Biochemist: The target is a PIN domain-containing protein from Cyanophyceae, with this sequence: MKPVFADASYWIALFNRNDDLHAIAAELHRSIEAQNTRIITREMVLTEFLNFFTQAVGRTRQQAANSAMETRQYPNITVIPQTTELFDRALNLYTQRPDKQWSLTDCSSFVLMQDLEIQAALTHDKHFEQAGFQVLMRKVTD

The starting binder is a nanobody, numbered sequentially along its chain: QVQLQESGGGLVQPGGSLRLSCAASGTKISDLIMGWYRQAPGKERELVASIILEDGTDYAESVEGRFTISRDNVKNTLYLQMNSLKPEDTAMYYCRDILYNSWGQGTQVTVSS

Modelled complex:
């Protein structure tokens, strides 16, 4: 199976049962497990995931941190480390596209996906579609 | 910093096999995300095979089942085993370290009757 990239919106939706996209993320998760699909994600993505829960307290904050640590342990999930080289390449893309509202995290994801020729992303973010990638987390009414 | 040296290219008949090697220095190959790319005359460079952390591999559709990427962490060397070669596999083949964006010099593979 071709690998897919997982963005922060996928991890947030999968972790948080009250997220509007939880059902879609859970269904995708079951399909991924059934097909043993390889997931590629980044440390910068997990950083955004954890930062989303900064205002959460107690058990929710701890559970988010535990989920990020467990992600590194799954055999079908690869968390790509942050390097200065990847940051600089992402920043270059960021500066080359002042016409787009792509975050630096978006740009780093796009650079990696281009390098590895990953076609599809577990994300709700339409910036991935603007960059030419397939977006897998679509609401039924989309 | 990371230095990559390819070898193993050459002329081979259709249906033949070649094994490309990419010797790495300046870092441990086990810490890298690496790929083999190829560029045929007049075409864009394309990914052929990749190997990521924990030895996950992926292949271009055009070579799946015929090519195998692997690495030897003791010899610090990446390999591409190419079987059942076709004329359309003719290209300059490059190894690449994706994390630090280092490229080898390339090795020519020519498949011709």

Structural biologist: All structures and binding outcomes here are computed predictions, not measurements.

Biochemist: Suppose the first step changes the binder's leucine 53 to asparagine, in CDR2. What happens to binding?

Structural biologist: Predicted binding increases, and this becomes the template for further substitutions. The starting nanobody cannot be placed reliably on the target, and Asn53 finds no consistent partner, so contacts don't explain the gain.

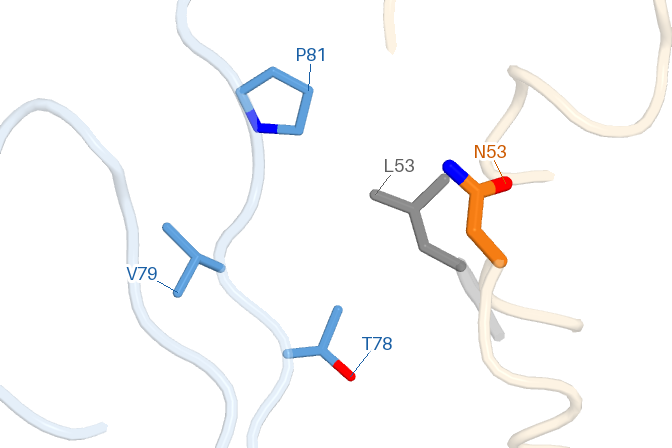
Leucine 53 to asparagine, with the old side chain gray, the new one orange, and target Thr78, Val79 and Pro81 blue. In every panel, a dashed line is a polar contact in that particular model; the text goes by what most predictions agree on, which may be fewer bonds.

Biochemist: How does changing isoleucine 52 to leucine in CDR2, with isoleucine 98 to valine in CDR3, affect binding?

Structural biologist: It boosts modelled binding, and both are kept. Position 52 still rests against target Ile40 and Thr78 and adds Arg38, while the smaller Val98 keeps target Asp115 but loses Leu116. Neither substitution can be credited alone.

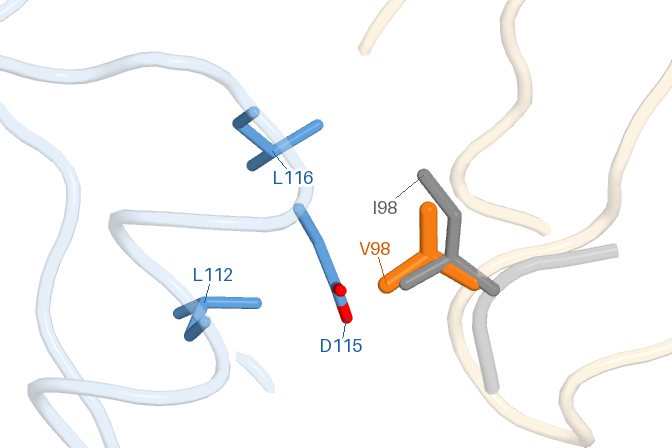
Isoleucine 98 to valine, with target Leu112, Asp115 and Leu116.

Biochemist: Could glutamate 54 to aspartate, in CDR2, raise affinity?

Structural biologist: Yes, predicted affinity rises, and Asp54 joins the template. Glutamate only grazes target Arg38 and Pro75. Aspartate forms a salt bridge with Arg38 and nestles against target Thr78, hydrogen bonding to it. The shorter side chain apparently positions the same charge better.

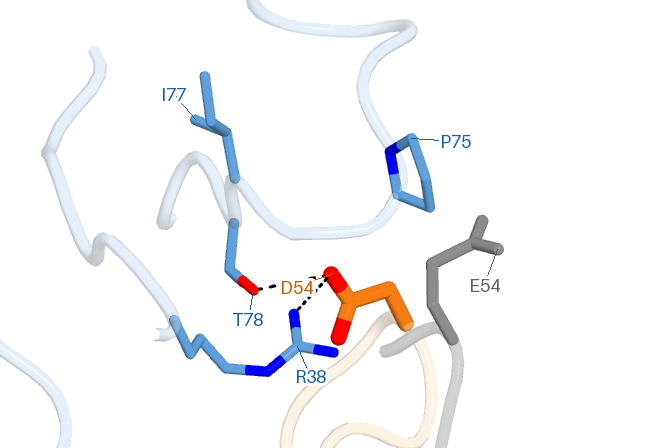
Glutamate 54 to aspartate, with target Arg38, Pro75, Ile77 and Thr78.

Biochemist: Does aspartate 54 to histidine make a better or a worse binder?

Structural biologist: A worse one, by prediction, so Asp54 stays. Histidine gives up the salt bridge and hydrogen bond and merely brushes target Arg72, Tyr74, Pro75 and Ile77. A largely neutral ring probably cannot replace the carboxylate.

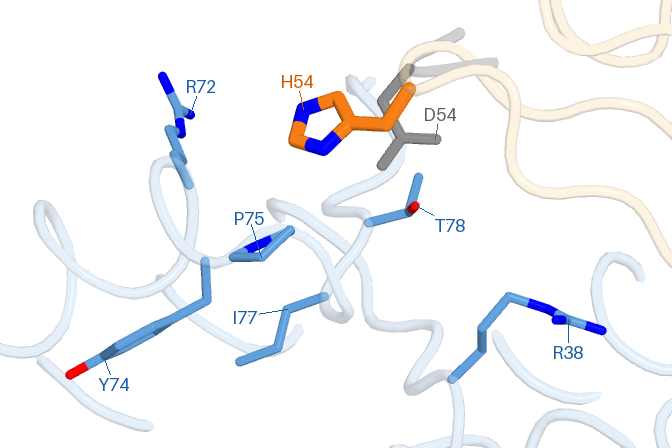
Aspartate 54 to histidine, with target Arg38, Arg72, Tyr74, Pro75, Ile77 and Thr78.

Biochemist: What happens with lysine 28 to proline in CDR1, plus glycine 56 to phenylalanine and aspartate 58 to asparagine in CDR2?

Structural biologist: Computed binding increases, and all three carry forward. Position 28 has no stable target contact either way. Where glycine skims target Arg38, Phe56 lies against both Arg38 and Pro3, plausibly burying more surface. Asn58 keeps Pro3 but forfeits aspartate's salt bridge to target Lys2. Nearby, binder Leu52 reaches target Leu116, and Asn53 hydrogen bonds to the backbone of target Val79. This step doesn't separate the three contributions.

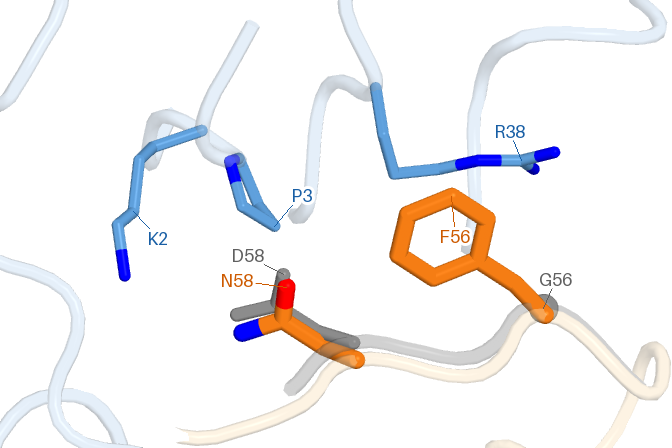
Aspartate 58 to asparagine and glycine 56 to phenylalanine, with target Lys2, Pro3 and Arg38.

Biochemist: Briefly, how does phenylalanine 56 to leucine change binding?

Structural biologist: It erodes predicted binding severely, so Phe56 remains. Leucine still meets target Arg38 but misses Pro3. The binder also loses Leu52's contact with Leu116, Asn53's bond to Val79 and Asp54's salt bridge, suggesting that the broad ring helps seat the whole loop.

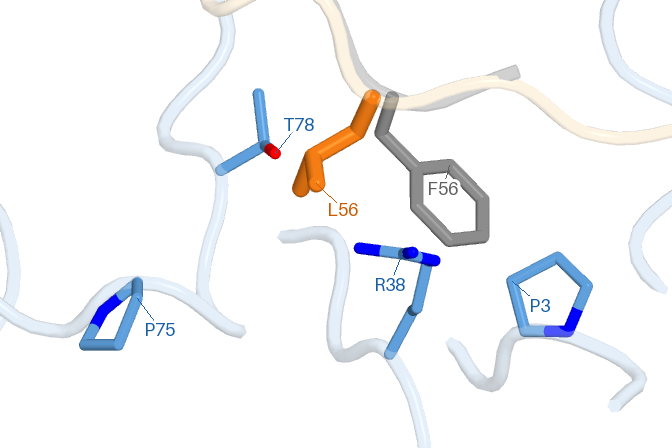
Phenylalanine 56 to leucine, with target Pro3, Arg38, Pro75 and Thr78.

Biochemist: Could leucine 52 to glycine strengthen binding?

Structural biologist: No, binding is expected to fall sharply, and the template keeps Leu52. Glycine has no side chain to cover target Ile40, Thr78 and Leu116, and may loosen the loop. Binder Asn53 also lets go of Val79, and Phe56 of Pro3.

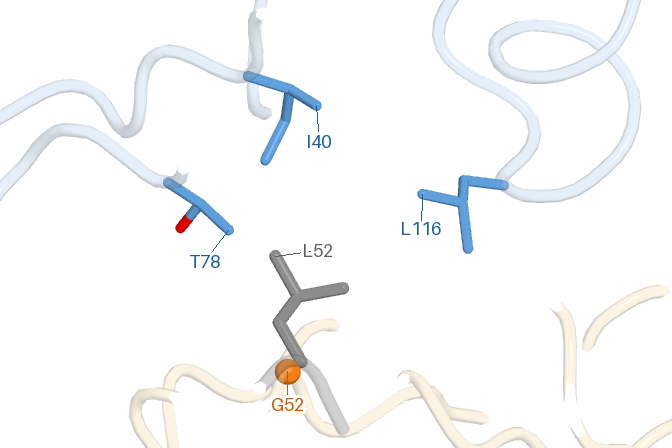
Leucine 52 to glycine, with target Ile40, Thr78 and Leu116.

Biochemist: Is the binder better or worse with isoleucine 33 to leucine, in CDR1?

Structural biologist: Worse in the model, so the substitution is dropped. Leucine retains target Ile80 and adds Leu116, but binder Arg96 no longer sits snugly against target Asp115. Its different shape may disturb the neighboring fit.

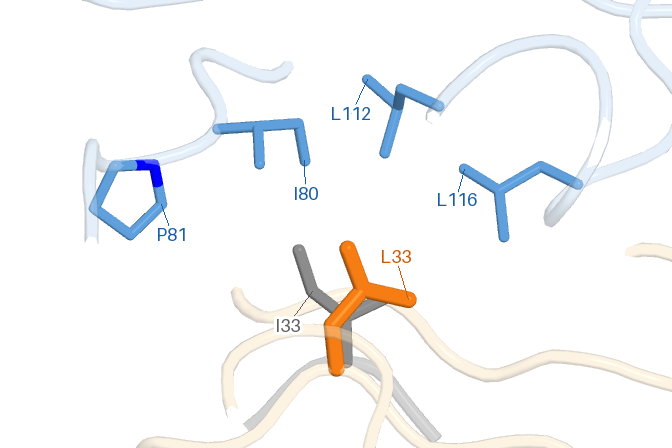
Isoleucine 33 to leucine, with target Ile80, Pro81, Leu112 and Leu116.

Biochemist: And what happens if the step is isoleucine 33 to valine?

Structural biologist: Predicted binding increases, and Val33 enters the template. It too adds target Leu116 to Ile80, but sacrifices nothing elsewhere. Since leucine reaches the same pair, valine's advantage probably lies in its compactness.

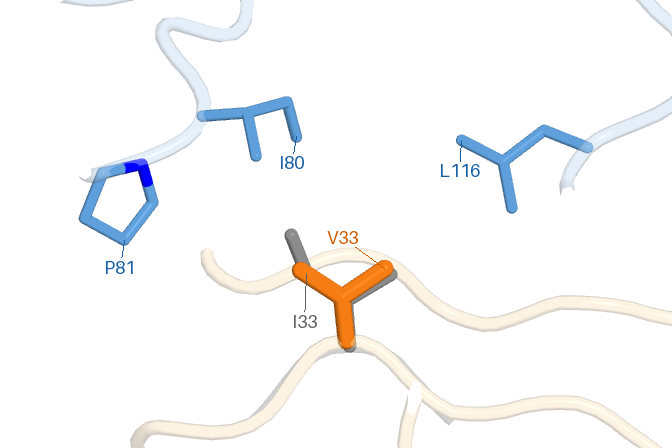
Isoleucine 33 to valine, with target Ile80, Pro81 and Leu116.

Biochemist: What does aspartate 54 to isoleucine do to binding?

Structural biologist: It greatly erodes modelled binding, so Asp54 stays. The variant has no dependable placement from which to read contacts, though isoleucine's side chain could supply neither the salt bridge to target Arg38 nor the hydrogen bond to Thr78.

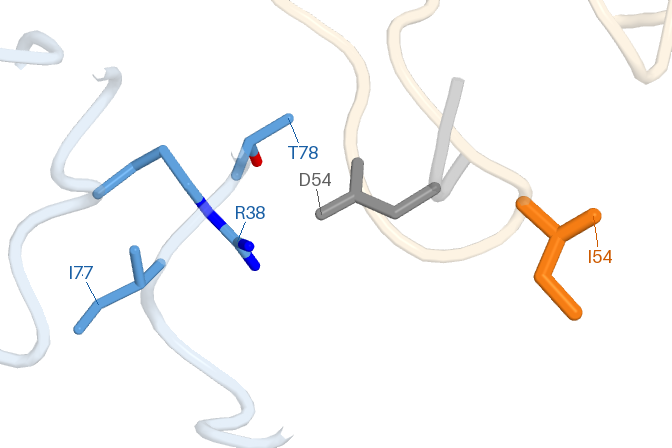
Aspartate 54 to isoleucine, laid onto the template's pose, with target Arg38, Ile77 and Thr78.

Biochemist: Could leucine 52 to isoleucine, with leucine 99 to proline in CDR3, boost affinity?

Structural biologist: No, predicted affinity drops steeply, and neither is kept. Ile52 holds target Ile40 and Thr78 but loses Leu116. Pro99 preserves the contact with target Pro81 and the backbone hydrogen bond to Thr83, and adds Ile80.

Elsewhere, binder Asn53 switches its hydrogen bond from Val79 to Thr78, Asp55 pairs with target Arg38, and Val98 reaches Leu116. However, binder Val33 leaves Ile80, and framework Leu47 loses its backbone bond to target Glu117. The new contacts apparently don't compensate, and either substitution could be responsible.

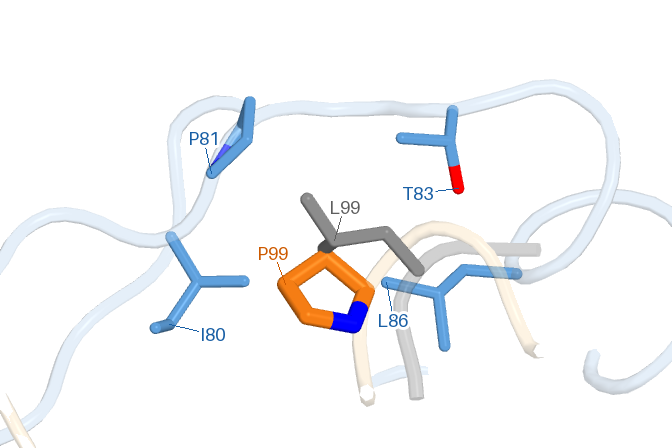
Leucine 99 to proline, with target Ile80, Pro81, Thr83 and Leu86.

Biochemist: Does changing aspartate 54 to glutamate give a better or a worse binder?

Structural biologist: A far worse one, as computed, so the template stands. Despite its matching charge, glutamate holds neither target Arg38 nor Thr78. Binder Val33 also loses Ile80 and Leu116, and Leu52 loses Leu116. Length again seems to matter.

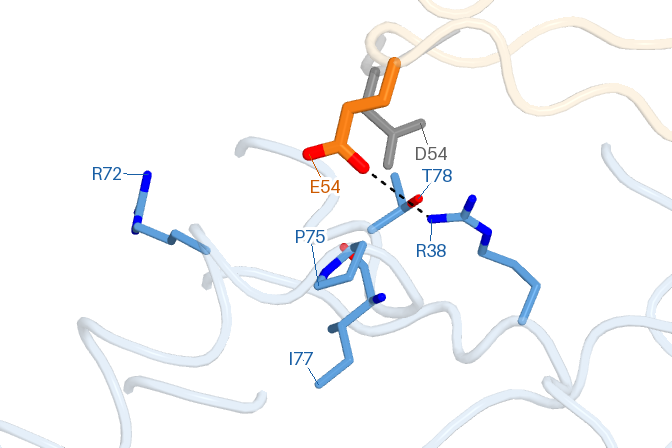
Aspartate 54 to glutamate, with target Arg38, Arg72, Pro75, Ile77 and Thr78.

Biochemist: Suppose a step combines asparagine 58 to leucine with two CDR3 substitutions, arginine 96 to lysine and leucine 99 to tyrosine. What happens?

Structural biologist: Predicted binding stays about level, and the template is unchanged. Leu58 meets target Pro3 as asparagine does. Lys96 keeps the salt bridge to target Asp115 without arginine's close packing, and remains near the like-charged target Arg89. Tyr99 spreads across target Ile80, Pro81, Thr83 and Leu86 but loses the backbone bond to Thr83.

Binder Asn53 gains contact with Ile80 and Val98 a backbone bond to Arg89, while Phe56 leaves Pro3 and Tyr100 leaves Thr83. Gains and losses may cancel.

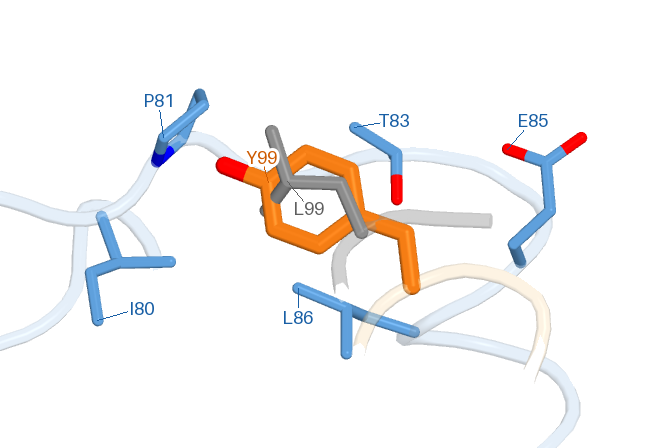
Leucine 99 to tyrosine, with target Ile80, Pro81, Thr83, Glu85 and Leu86.

Biochemist: How does aspartate 54 to valine change binding?

Structural biologist: It weakens computed binding drastically and is discarded. Valine is close to aspartate in size but nonpolar, and makes no lasting contact in place of those with target Arg38 and Thr78. Binder Val33 also loses Ile80, and Asn53 its bond to Val79.

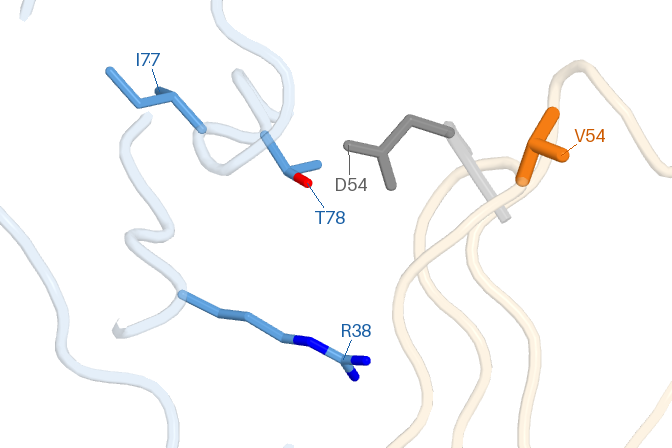
Aspartate 54 to valine, with target Arg38, Ile77 and Thr78.

Biochemist: Could serine 50 to tyrosine, in CDR2, improve affinity?

Structural biologist: No, expected affinity is roughly unchanged, so Ser50 remains. Tyrosine presses against target Leu116, which serine scarcely reaches, but binder Val33 and Leu52 both lose that residue. The ring seems simply to replace existing packing.

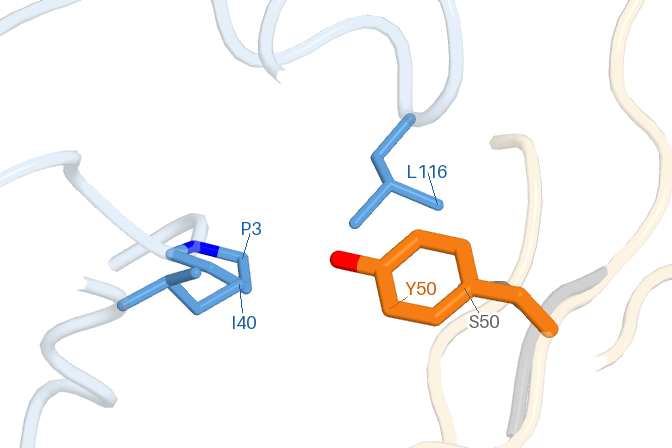
Serine 50 to tyrosine, with target Pro3, Ile40 and Leu116.

Biochemist: Does phenylalanine 56 to glutamine leave the binder better or worse?

Structural biologist: Worse, by prediction, so Phe56 is retained. Glutamine trades the packing against target Pro3 and Arg38 for a hydrogen bond to the backbone of target Pro75. Binder Asn58 and the Thr57 backbone now hydrogen bond to Arg38, but Asp54 loses its salt bridge. These polar contacts appear to be a poor exchange.

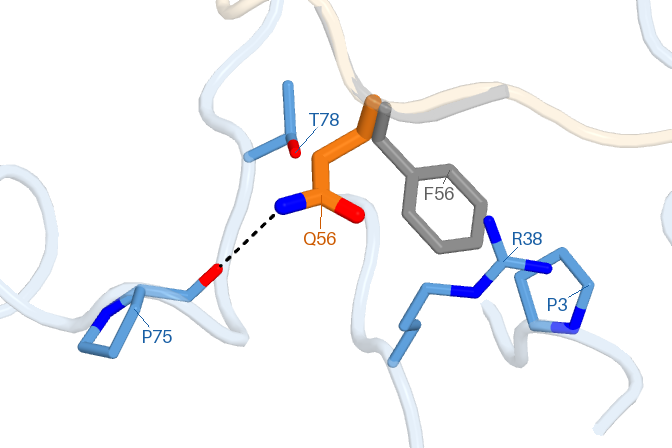
Phenylalanine 56 to glutamine, with target Pro3, Arg38, Pro75 and Thr78.

Biochemist: Which design is best overall?

Structural biologist: The template carrying Pro28, Val33, Leu52, Asn53, Asp54, Phe56, Asn58 and Val98. It is predicted to bind far better than the start, with a confidently modelled interface.

Its sequence is: QVQLQESGGGLVQPGGSLRLSCAASGTPISDLVMGWYRQAPGKERELVASILNDDFTNYAESVEGRFTISRDNVKNTLYLQMNSLKPEDTAMYYCRDVLYNSWGQGTQVTVSS

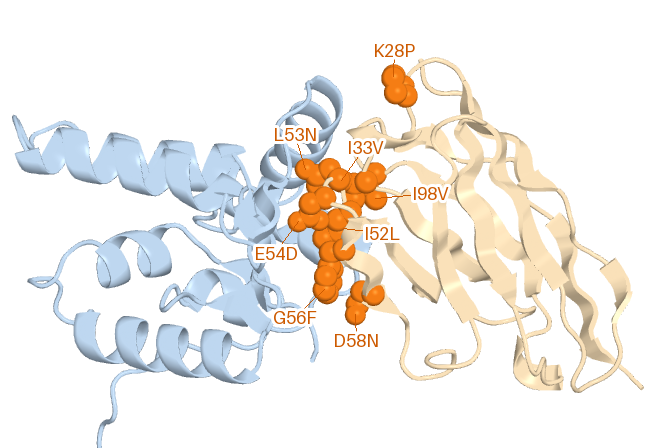
The final complex, with the target pale blue, the binder pale orange, and side chains that differ from the start as orange spheres.

Biochemist: What does this target want from a binder?

Structural biologist: The predictions favor a closely fitted CDR2: a short carboxylate at 54 for target Arg38 and Thr78, an aromatic ring at 56 against Pro3 and Arg38, and leucine at 52 across Ile40, Thr78 and Leu116. Binder Asn53 adds a hydrogen bond to the target's Val79 backbone. In CDR1, compact valine at 33 suits the hydrophobic target pair Ile80 and Leu116.

CDR3 and the framework complete the modelled interface, though their individual preferences are less clear. Binder Tyr37, Arg96 and Val98 engage target Asp115, binder Leu47 meets Leu116 and Glu117, and binder residues 99 to 101 cover Pro81, Thr83, Glu85 and Arg89.

The predictions argue against glutamate, histidine or branched nonpolar residues at 54, leucine or glutamine at 56, glycine at 52, and leucine at 33. Extra bulk at 50 brings no clear benefit, and a new contact seems most useful when it leaves the neighboring ones intact.